# Designing a nanobody against a phosphatase-like domain

Our target is the beta-lactamase hydrolase-like protein phosphatase-like domain-containing protein from Hyphomicrobiales.

Target sequence: MEIRSVNEDFAVAGQIAPGNVAEIASAGFKSIVCNRPDTEDGAVPHDAVEEAARAAGLEFRFLPVVSGAITQEDVKGMAAILGELPHPVLAYCRSGTRCLNLYGLVQQIKG

Starting nanobody, numbered sequentially along its chain: EVQLLESGGGEVQPGGSLRLSCAASGFTVDETPMSWYRQAPGKQREWVSVIQISGSTNYAESVKGRFTISRDNAKNTLYLQMSSLRAEDTAVYYCVRILARRGGNRPYDVKYWGQGTLVTVKP

Here is the predicted structure of the unmutated complex.
């Protein structure tokens, strides 16, 4: 799978499967965030990935964001999640783009 | 009223096959994503497969190539065709409806579960 680093604290990826979690843990990530709704076409239910993440000692959060429709509540929710989670964090959605855009907006409200 | 009634579980030898059925009422099986989960004795529930509204499917790696999820809209029924069964497939299998909801402007998912059907793989 392809992980795209944004900075030392944050990276993005497209859809992951439970079997990818060991690779993510070995790469040094401490947390995973799912930004993809379970009802989106092509999605793997987030709880399948969450179970694998916790078994590997990683933190997990689910913050589904509708593609092309990032809201202020999404940005505030993601900012709170990133403040709580140990870093580095991997966020995933369909391709990683939604996660990247959301992160950019989160960085804007930080200053 | 929404109901999910699983059937088709039973005992089977390793390498055998079973087809699980989930009769749905109160909604149509193609209007929301539908999924199968399982829970082996002493373990947490695990995801098995999902079929999306479009008909696209995904499978857990442990069952890929051996299990097939499908639906019959005329019978309003979800299926899981299981083949090449192994001892580790022994579990209670649950039919699951995934429904999108919103809290404020934030989407989230709610899962509705059937009561389960037991599959036991034994020589």
């Amino acid at each position: 799978m392809e992980i795209r680093s944004v900075n030392e604290d944050f990276a993005v990826a497209g859809q992951i499967a439970p079997g990818n979690v060991a690779e993510i843990a070995s790469a040094g990530f401490k947390s995973i965030v799912c930004n993809r709704p379970d009802t989106e076409d092509g999605a793997v239910p987030h709880d399948a990935v969450e179970e694998a993440a916790r078994a590997a000692g990683l933190e997990f959060r689910f913050l589904p964001v509708v593609s092309g429709a990032i809201t202020q509540e999404d940005v505030k929710g993601m900012a709170a999640i990133l403040g709580e989670l140990p870093h580095p964090v991997l966020a995933y959605c369909r391709s990683g783009t939604r996660c990247l855009n959301l992160y950019g907006l989160v960085q804007q409200i930080k200053g | 009223e929404v109901q999910l009634l699983e059937s088709g579980g039973g005992e089977v030898q390793p390498g055998g096959s079973l087809r699980l059925s989930c009769a749905a009422s109160g909604f149509t099986v193609d209007e929301t994503p539908m999924s199968w989960y399982r829970q082996a004795p002493g373990k947490q529930r695990e995801w098995v497969s999902v079929i999306q509204i479009s008909g696209s499917t995904n499978y857990a790696e442990s069952v890929k190539g051996r299990f097939t999820i499908s639906r019959d809209n005329a019978k309003n029924t979800l299926y899981l065709q299981m083949s090449s069964l192994r001892a580790e497939d022994t579990a209670v299998y649950y039919c699951v409806r995934i429904l999108a909801r919103r809290g404020g402007n934030r989407p989230y998912d709610v899962k509705y579960w059937g009561q389960g059907t037991l599959v036991t793989v034994k020589p």

Every structure and binding effect here is a computational prediction, with no experimental measurement behind it.

## CDR3, CDR2 and the target's loops

When you put Asn105 to Gly into the binder's CDR3, predicted affinity rises. Both residues only graze target Glu73, so the contacts don't explain the gain. We carry Gly105 forward in the best design so far.

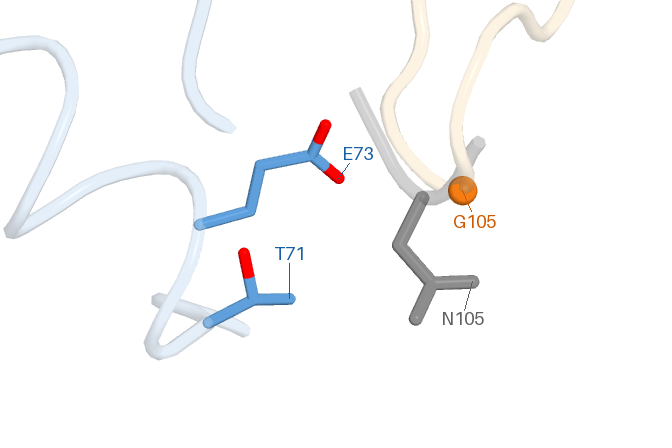
Asn105 to Gly, with the old side chain in gray, the new residue in orange, and target Thr71 and Glu73 in blue. Only one of the repeated predictions is pictured each time, with dashes for its possible hydrogen bonds; a bond that most other predictions lack is treated as absent in the text.

Predicted affinity after Ser56 to His, in CDR2, stands level with that of the best design so far. In this model serine brushes target Asp41 and Gly42, and histidine brushes only Gly42. Little changes, and we keep serine.

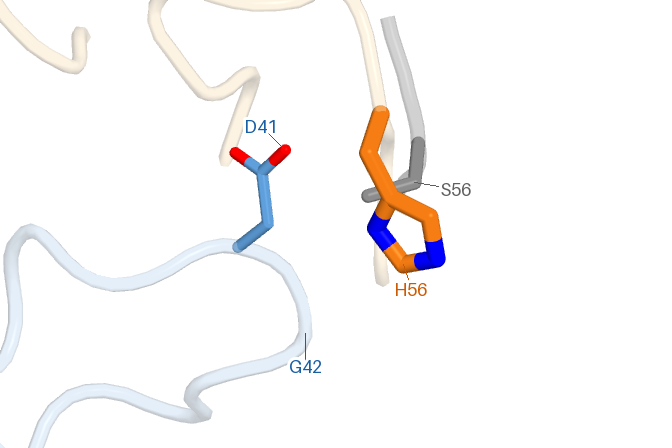
Ser56 to His, beside target Asp41 and Gly42.

The Asp109 to Tyr variant, in CDR3, is predicted to bind worse. Aspartate lies against target Asp38 and Phe62 and hydrogen-bonds to the Asp38 backbone, although this brings two negative charges together. Tyrosine removes both the repulsion and the bond and adds contact with target Thr39, while binder Ile98 settles against target Pro45. More contact doesn't help, perhaps because the large ring fits poorly. Aspartate stays.

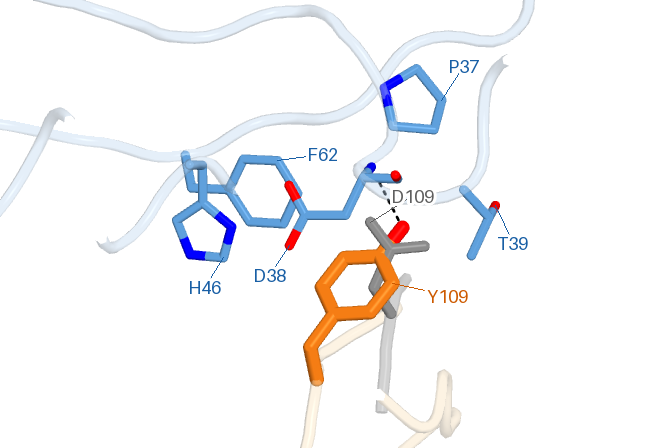
Asp109 to Tyr, with target Asp38, Thr39 and Phe62.

Next we evaluate Val50 to Asp, in CDR2, which badly hurts predicted binding. Valine rests on target Pro45, one nonpolar surface against another. With aspartate, the binder can't be placed reliably. A plausible reason is the cost of burying a charge against a proline ring that offers it no partner. We keep valine.

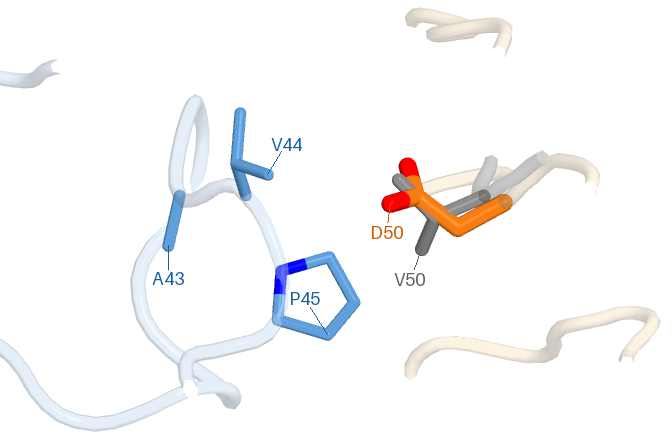
Val50 to Asp, with target Ala43, Val44 and Pro45.

## Around the target's Asp38 to Val44 loop

Put Gln52 to His into CDR2, and modelled affinity rises. Glutamine touches target Asp41 and hydrogen-bonds to the Ala43 backbone. Histidine keeps both interactions and also lies against target Gly42 and Ala43. These small residues leave the backbone accessible, which may suit a flat, polar ring. His52 joins the best design so far.

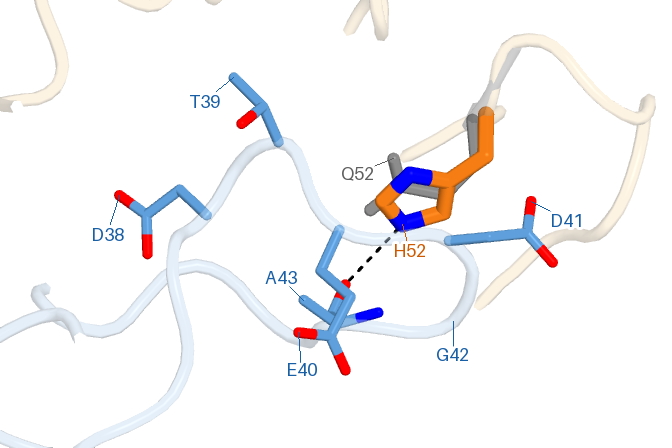
Gln52 to His, along target Asp38 through Ala43.

Computed affinity after His52 to Arg with Asn58 to Trp, both in CDR2, stands far below that of the best design so far. We give up the histidine's fit, along with an asparagine that bonds to the target's Gly42 backbone and touches Val44. No dependable pose emerges. The larger side chains may crowd the loop, but we can't separate their effects, and we keep neither.

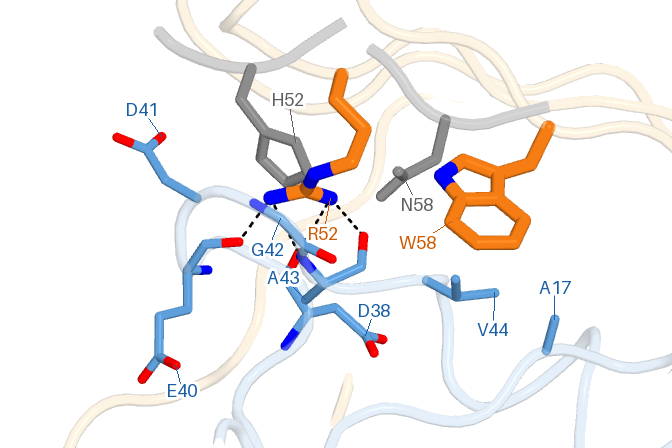
His52 to Arg and Asn58 to Trp, with target Asp38 and Glu40 through Val44.

The variant pairing His52 to Lys with Asn58 to His is expected to bind far worse. The same contacts are at stake, and again the pose is too uncertain to show what replaces them. Offering this acidic loop a positive charge is apparently not enough. His52 and Asn58 stay.

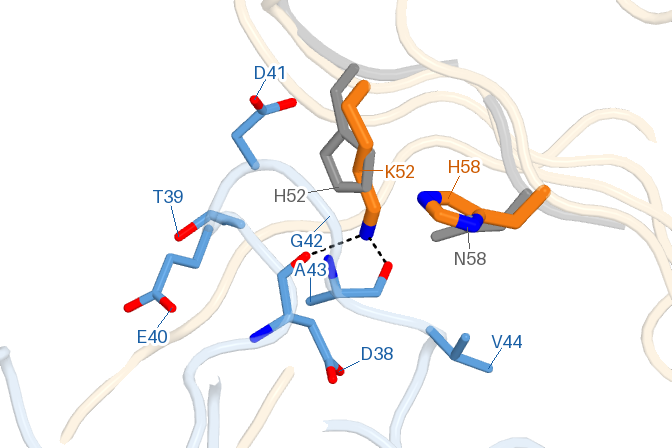
His52 to Lys and Asn58 to His, along target Asp38 through Val44.

We evaluate Ser54 to Asn, also in CDR2, which neither helps nor hurts predicted binding. Serine hydrogen-bonds to target Asp41, whereas asparagine simply rests against it, and binder Ser56 loses its own bond to Asp41. That suggests these bonds contribute little overall, perhaps because water can replace them. We keep Ser54.

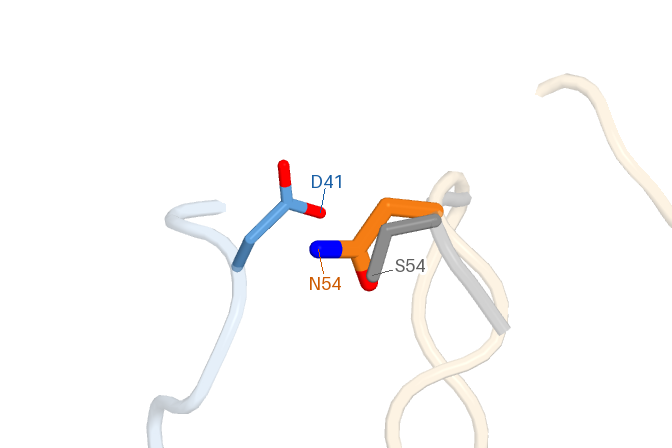
Ser54 to Asn, beside target Asp41.

When you put Pro33 to Asn into CDR1, predicted affinity falls sharply. Proline sits against target Thr39. Asparagine keeps that contact and adds hydrogen bonds to the backbone of target Asp38 and Thr39. Elsewhere, though, binder Asp109 loses contact with target Phe62, and binder Lys111 loses its salt bridge to target Asp47. Proline's rigidity may help seat the wider interface, and we retain it.

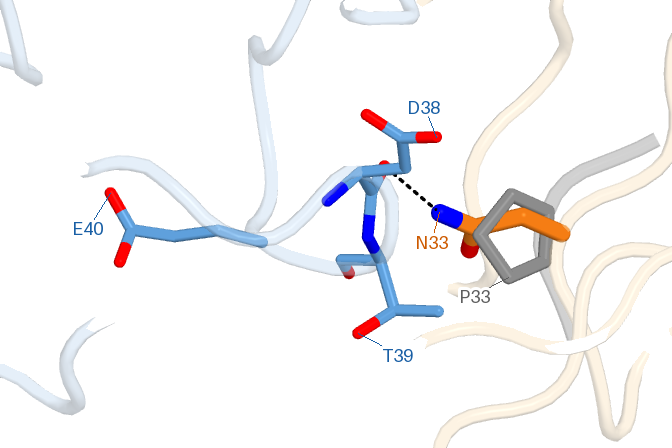
Pro33 to Asn, with target Asp38, Thr39 and Glu40.

Modelled affinity after Ser56 to Glu stands about level with that of the best design so far. Serine's hydrogen bond to target Asp41 gives way to glancing contact with Asp41 and Gly42. Having accepted both histidine and glutamate, this position looks tolerant. With nothing gained, serine stays.

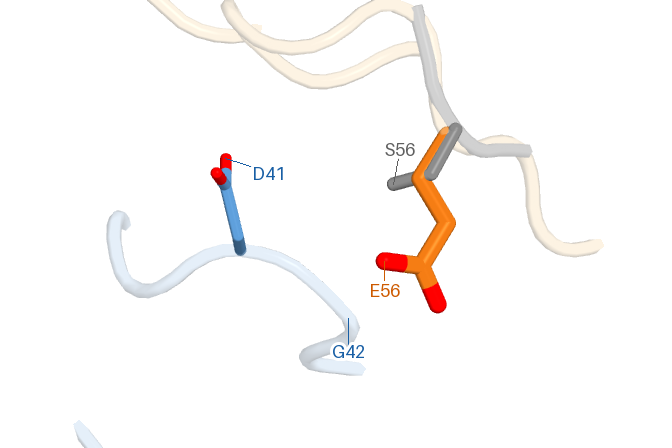
Ser56 to Glu, beside target Asp41 and Gly42.

## CDR3 and CDR1 on the target surface

The variant combining Pro107 to Leu and Asp109 to Ile, both in CDR3, is predicted to bind better. Proline hardly reaches target Pro64, while leucine nestles against both Pro37 and Pro64. Isoleucine gives up the backbone hydrogen bond but keeps contact with target Asp38 and Phe62, without the charge repulsion. The backbone of binder Gly105 also gains a hydrogen bond to target Thr71. Fuller nonpolar packing and less repulsion could both contribute, so we can't credit either substitution alone. Both go forward.

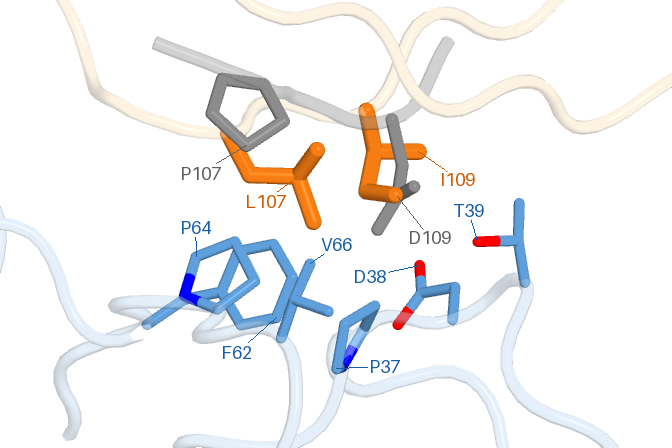
Pro107 to Leu and Asp109 to Ile, with target Pro37, Asp38, Phe62 and Pro64.

Now we evaluate Pro33 to Tyr in CDR1 with Gly104 to His in CDR3, which greatly hurts computed binding. Beforehand, proline contacts target Thr39 and glycine skims target Glu73. Afterward, there is no trustworthy pose. The earlier Pro33 result makes losing proline a suspect, but histidine could matter too. We drop both substitutions.

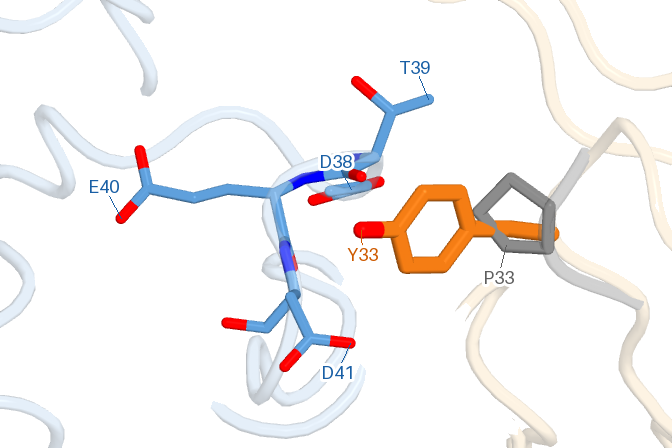
Pro33 to Tyr, with the variant laid onto the earlier design's pose, beside target Asp38 through Asp41.

Put Arg102 to Asn into CDR3, and predicted affinity holds. Arginine only brushes target Val66 and Thr71, and asparagine makes no lasting contact, so this side chain seems peripheral. We keep arginine.

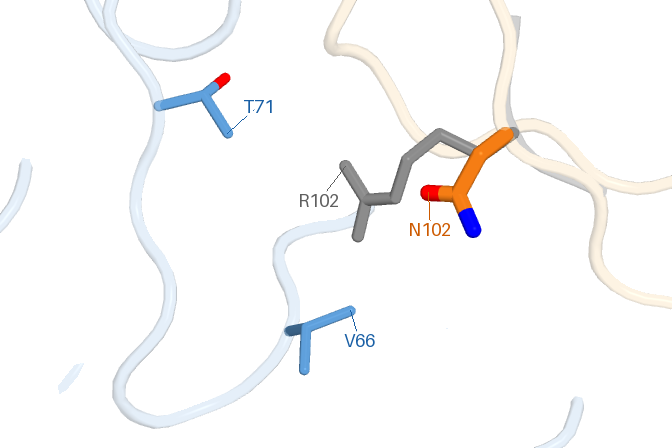
Arg102 to Asn, with target Val66 and Thr71.

## The contacts near target Thr39 to Val44 and Pro64

Expected affinity after Ser54 to Ile in CDR2 with Ala100 to Asn in CDR3 stands far below that of the best design so far. Isoleucine trades serine's hydrogen bond to target Asp41 for simple packing. Asparagine keeps alanine's contact with target Thr39 and adds a hydrogen bond to it. Since Ser54 to Asn tolerates losing the Asp41 bond, that loss alone is an unlikely explanation. A greasy group beside a charge, or extra bulk at position 100, might be responsible. Neither substitution is kept.

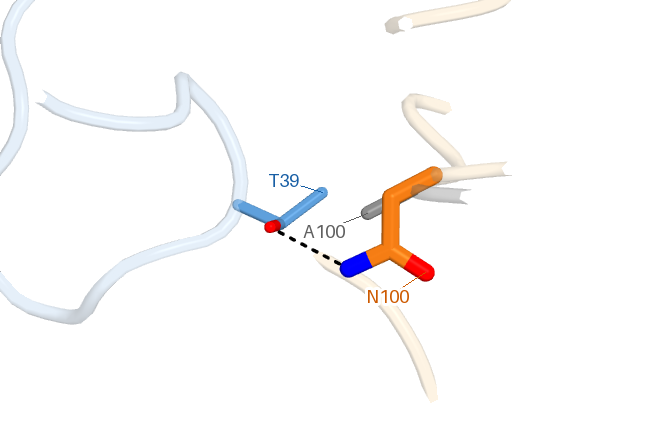
Ala100 to Asn, beside target Thr39.

The His52 to Lys variant, now without a partner substitution, is predicted to bind far worse. Lysine hydrogen-bonds to the backbone of target Asp38, Glu40 and Ala43 and still touches Asp41, but it lacks histidine's packing against Gly42 and Ala43. Binder Ser56 also loses its bond to target Asp41, and binder Asn58 its contact with target Val44. Shape seems to matter more here than added hydrogen bonds, and histidine stays.

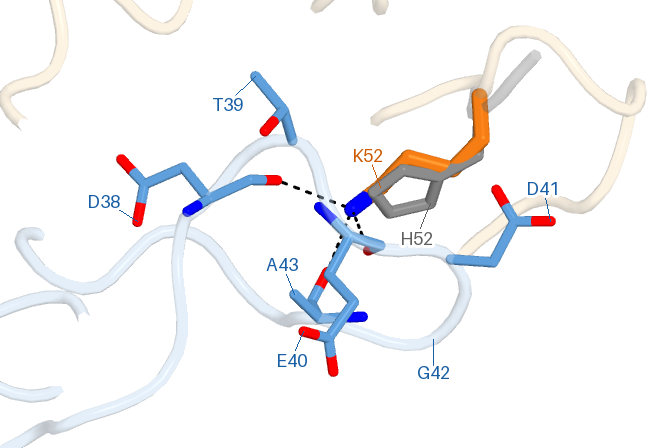
His52 to Lys, along target Asp38 through Ala43.

We evaluate Tyr108 to Leu, in CDR3, which leaves modelled binding about the same. Tyrosine just grazes target Pro64, and leucine has no consistent contact, so there is apparently little to lose. We keep tyrosine.

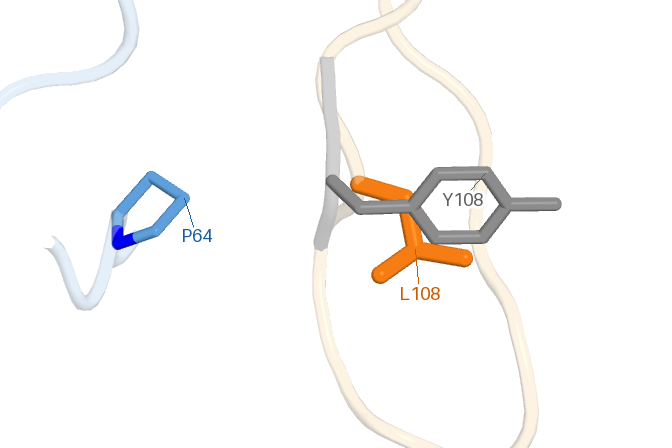
Tyr108 to Leu, beside target Pro64.

When you put Asn58 to Thr and Tyr108 to Ile into the binder, predicted affinity falls. Asparagine lies against target Val44, whereas threonine only skims Gly42, Ala43 and Val44. Isoleucine loses tyrosine's faint contact with target Pro64. Because position 108 tolerates leucine, threonine is the likelier cause, though this design doesn't isolate it. We keep neither.

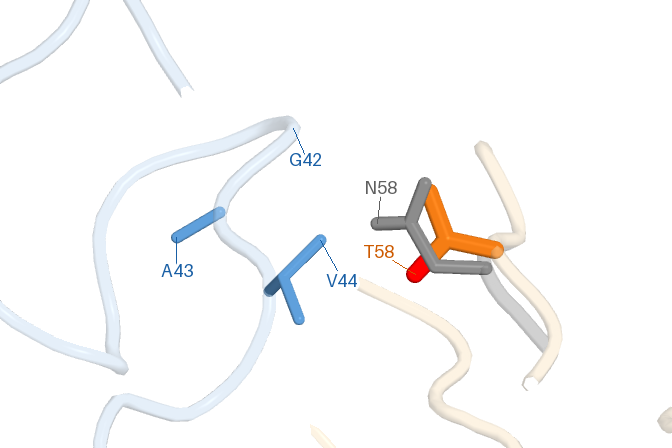
Asn58 to Thr, with target Gly42, Ala43 and Val44.

## The whole interface

The best design overall carries Gln52 to His, Asn105 to Gly, Pro107 to Leu and Asp109 to Ile. It is predicted to bind far better than the starting nanobody, and its interface is modelled with confidence.

Final sequence: EVQLLESGGGEVQPGGSLRLSCAASGFTVDETPMSWYRQAPGKQREWVSVIHISGSTNYAESVKGRFTISRDNAKNTLYLQMSSLRAEDTAVYYCVRILARRGGGRLYIVKYWGQGTLVTVKP

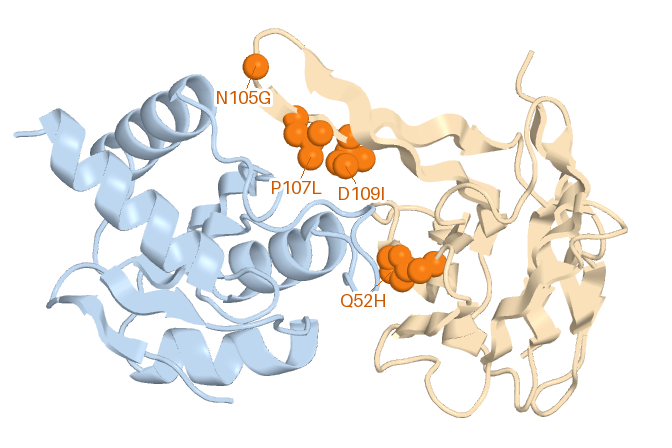
The final complex, with the target in pale blue, the binder in pale orange, and side chains that differ from the start as orange spheres.

So what does this target want? Along its Asp38 to Pro45 loop, the predictions favor a close fit from the binder: rigid Pro33, a histidine ring at 52, nonpolar Val50 and probably Asn58. Nearby, binder Trp47 covers target Val44, Pro45 and Ala48, while binder Tyr37 and Lys111 engage target Asp47, although no substitution tests those three.

In CDR3, the predictions favor glycine at 105 and the aliphatic pair Leu107 and Ile109, facing target Pro37, Asp38, Phe62 and Pro64. Binder positions 56, 102 and 108 look more forgiving. The predictions argue against aspartate at 50, long positive side chains at 52, tyrosine at 109, replacing Pro33, and combining Ile54 with Asn100. Above all, they favor preserving the fit across the interface over adding hydrogen bonds at one spot.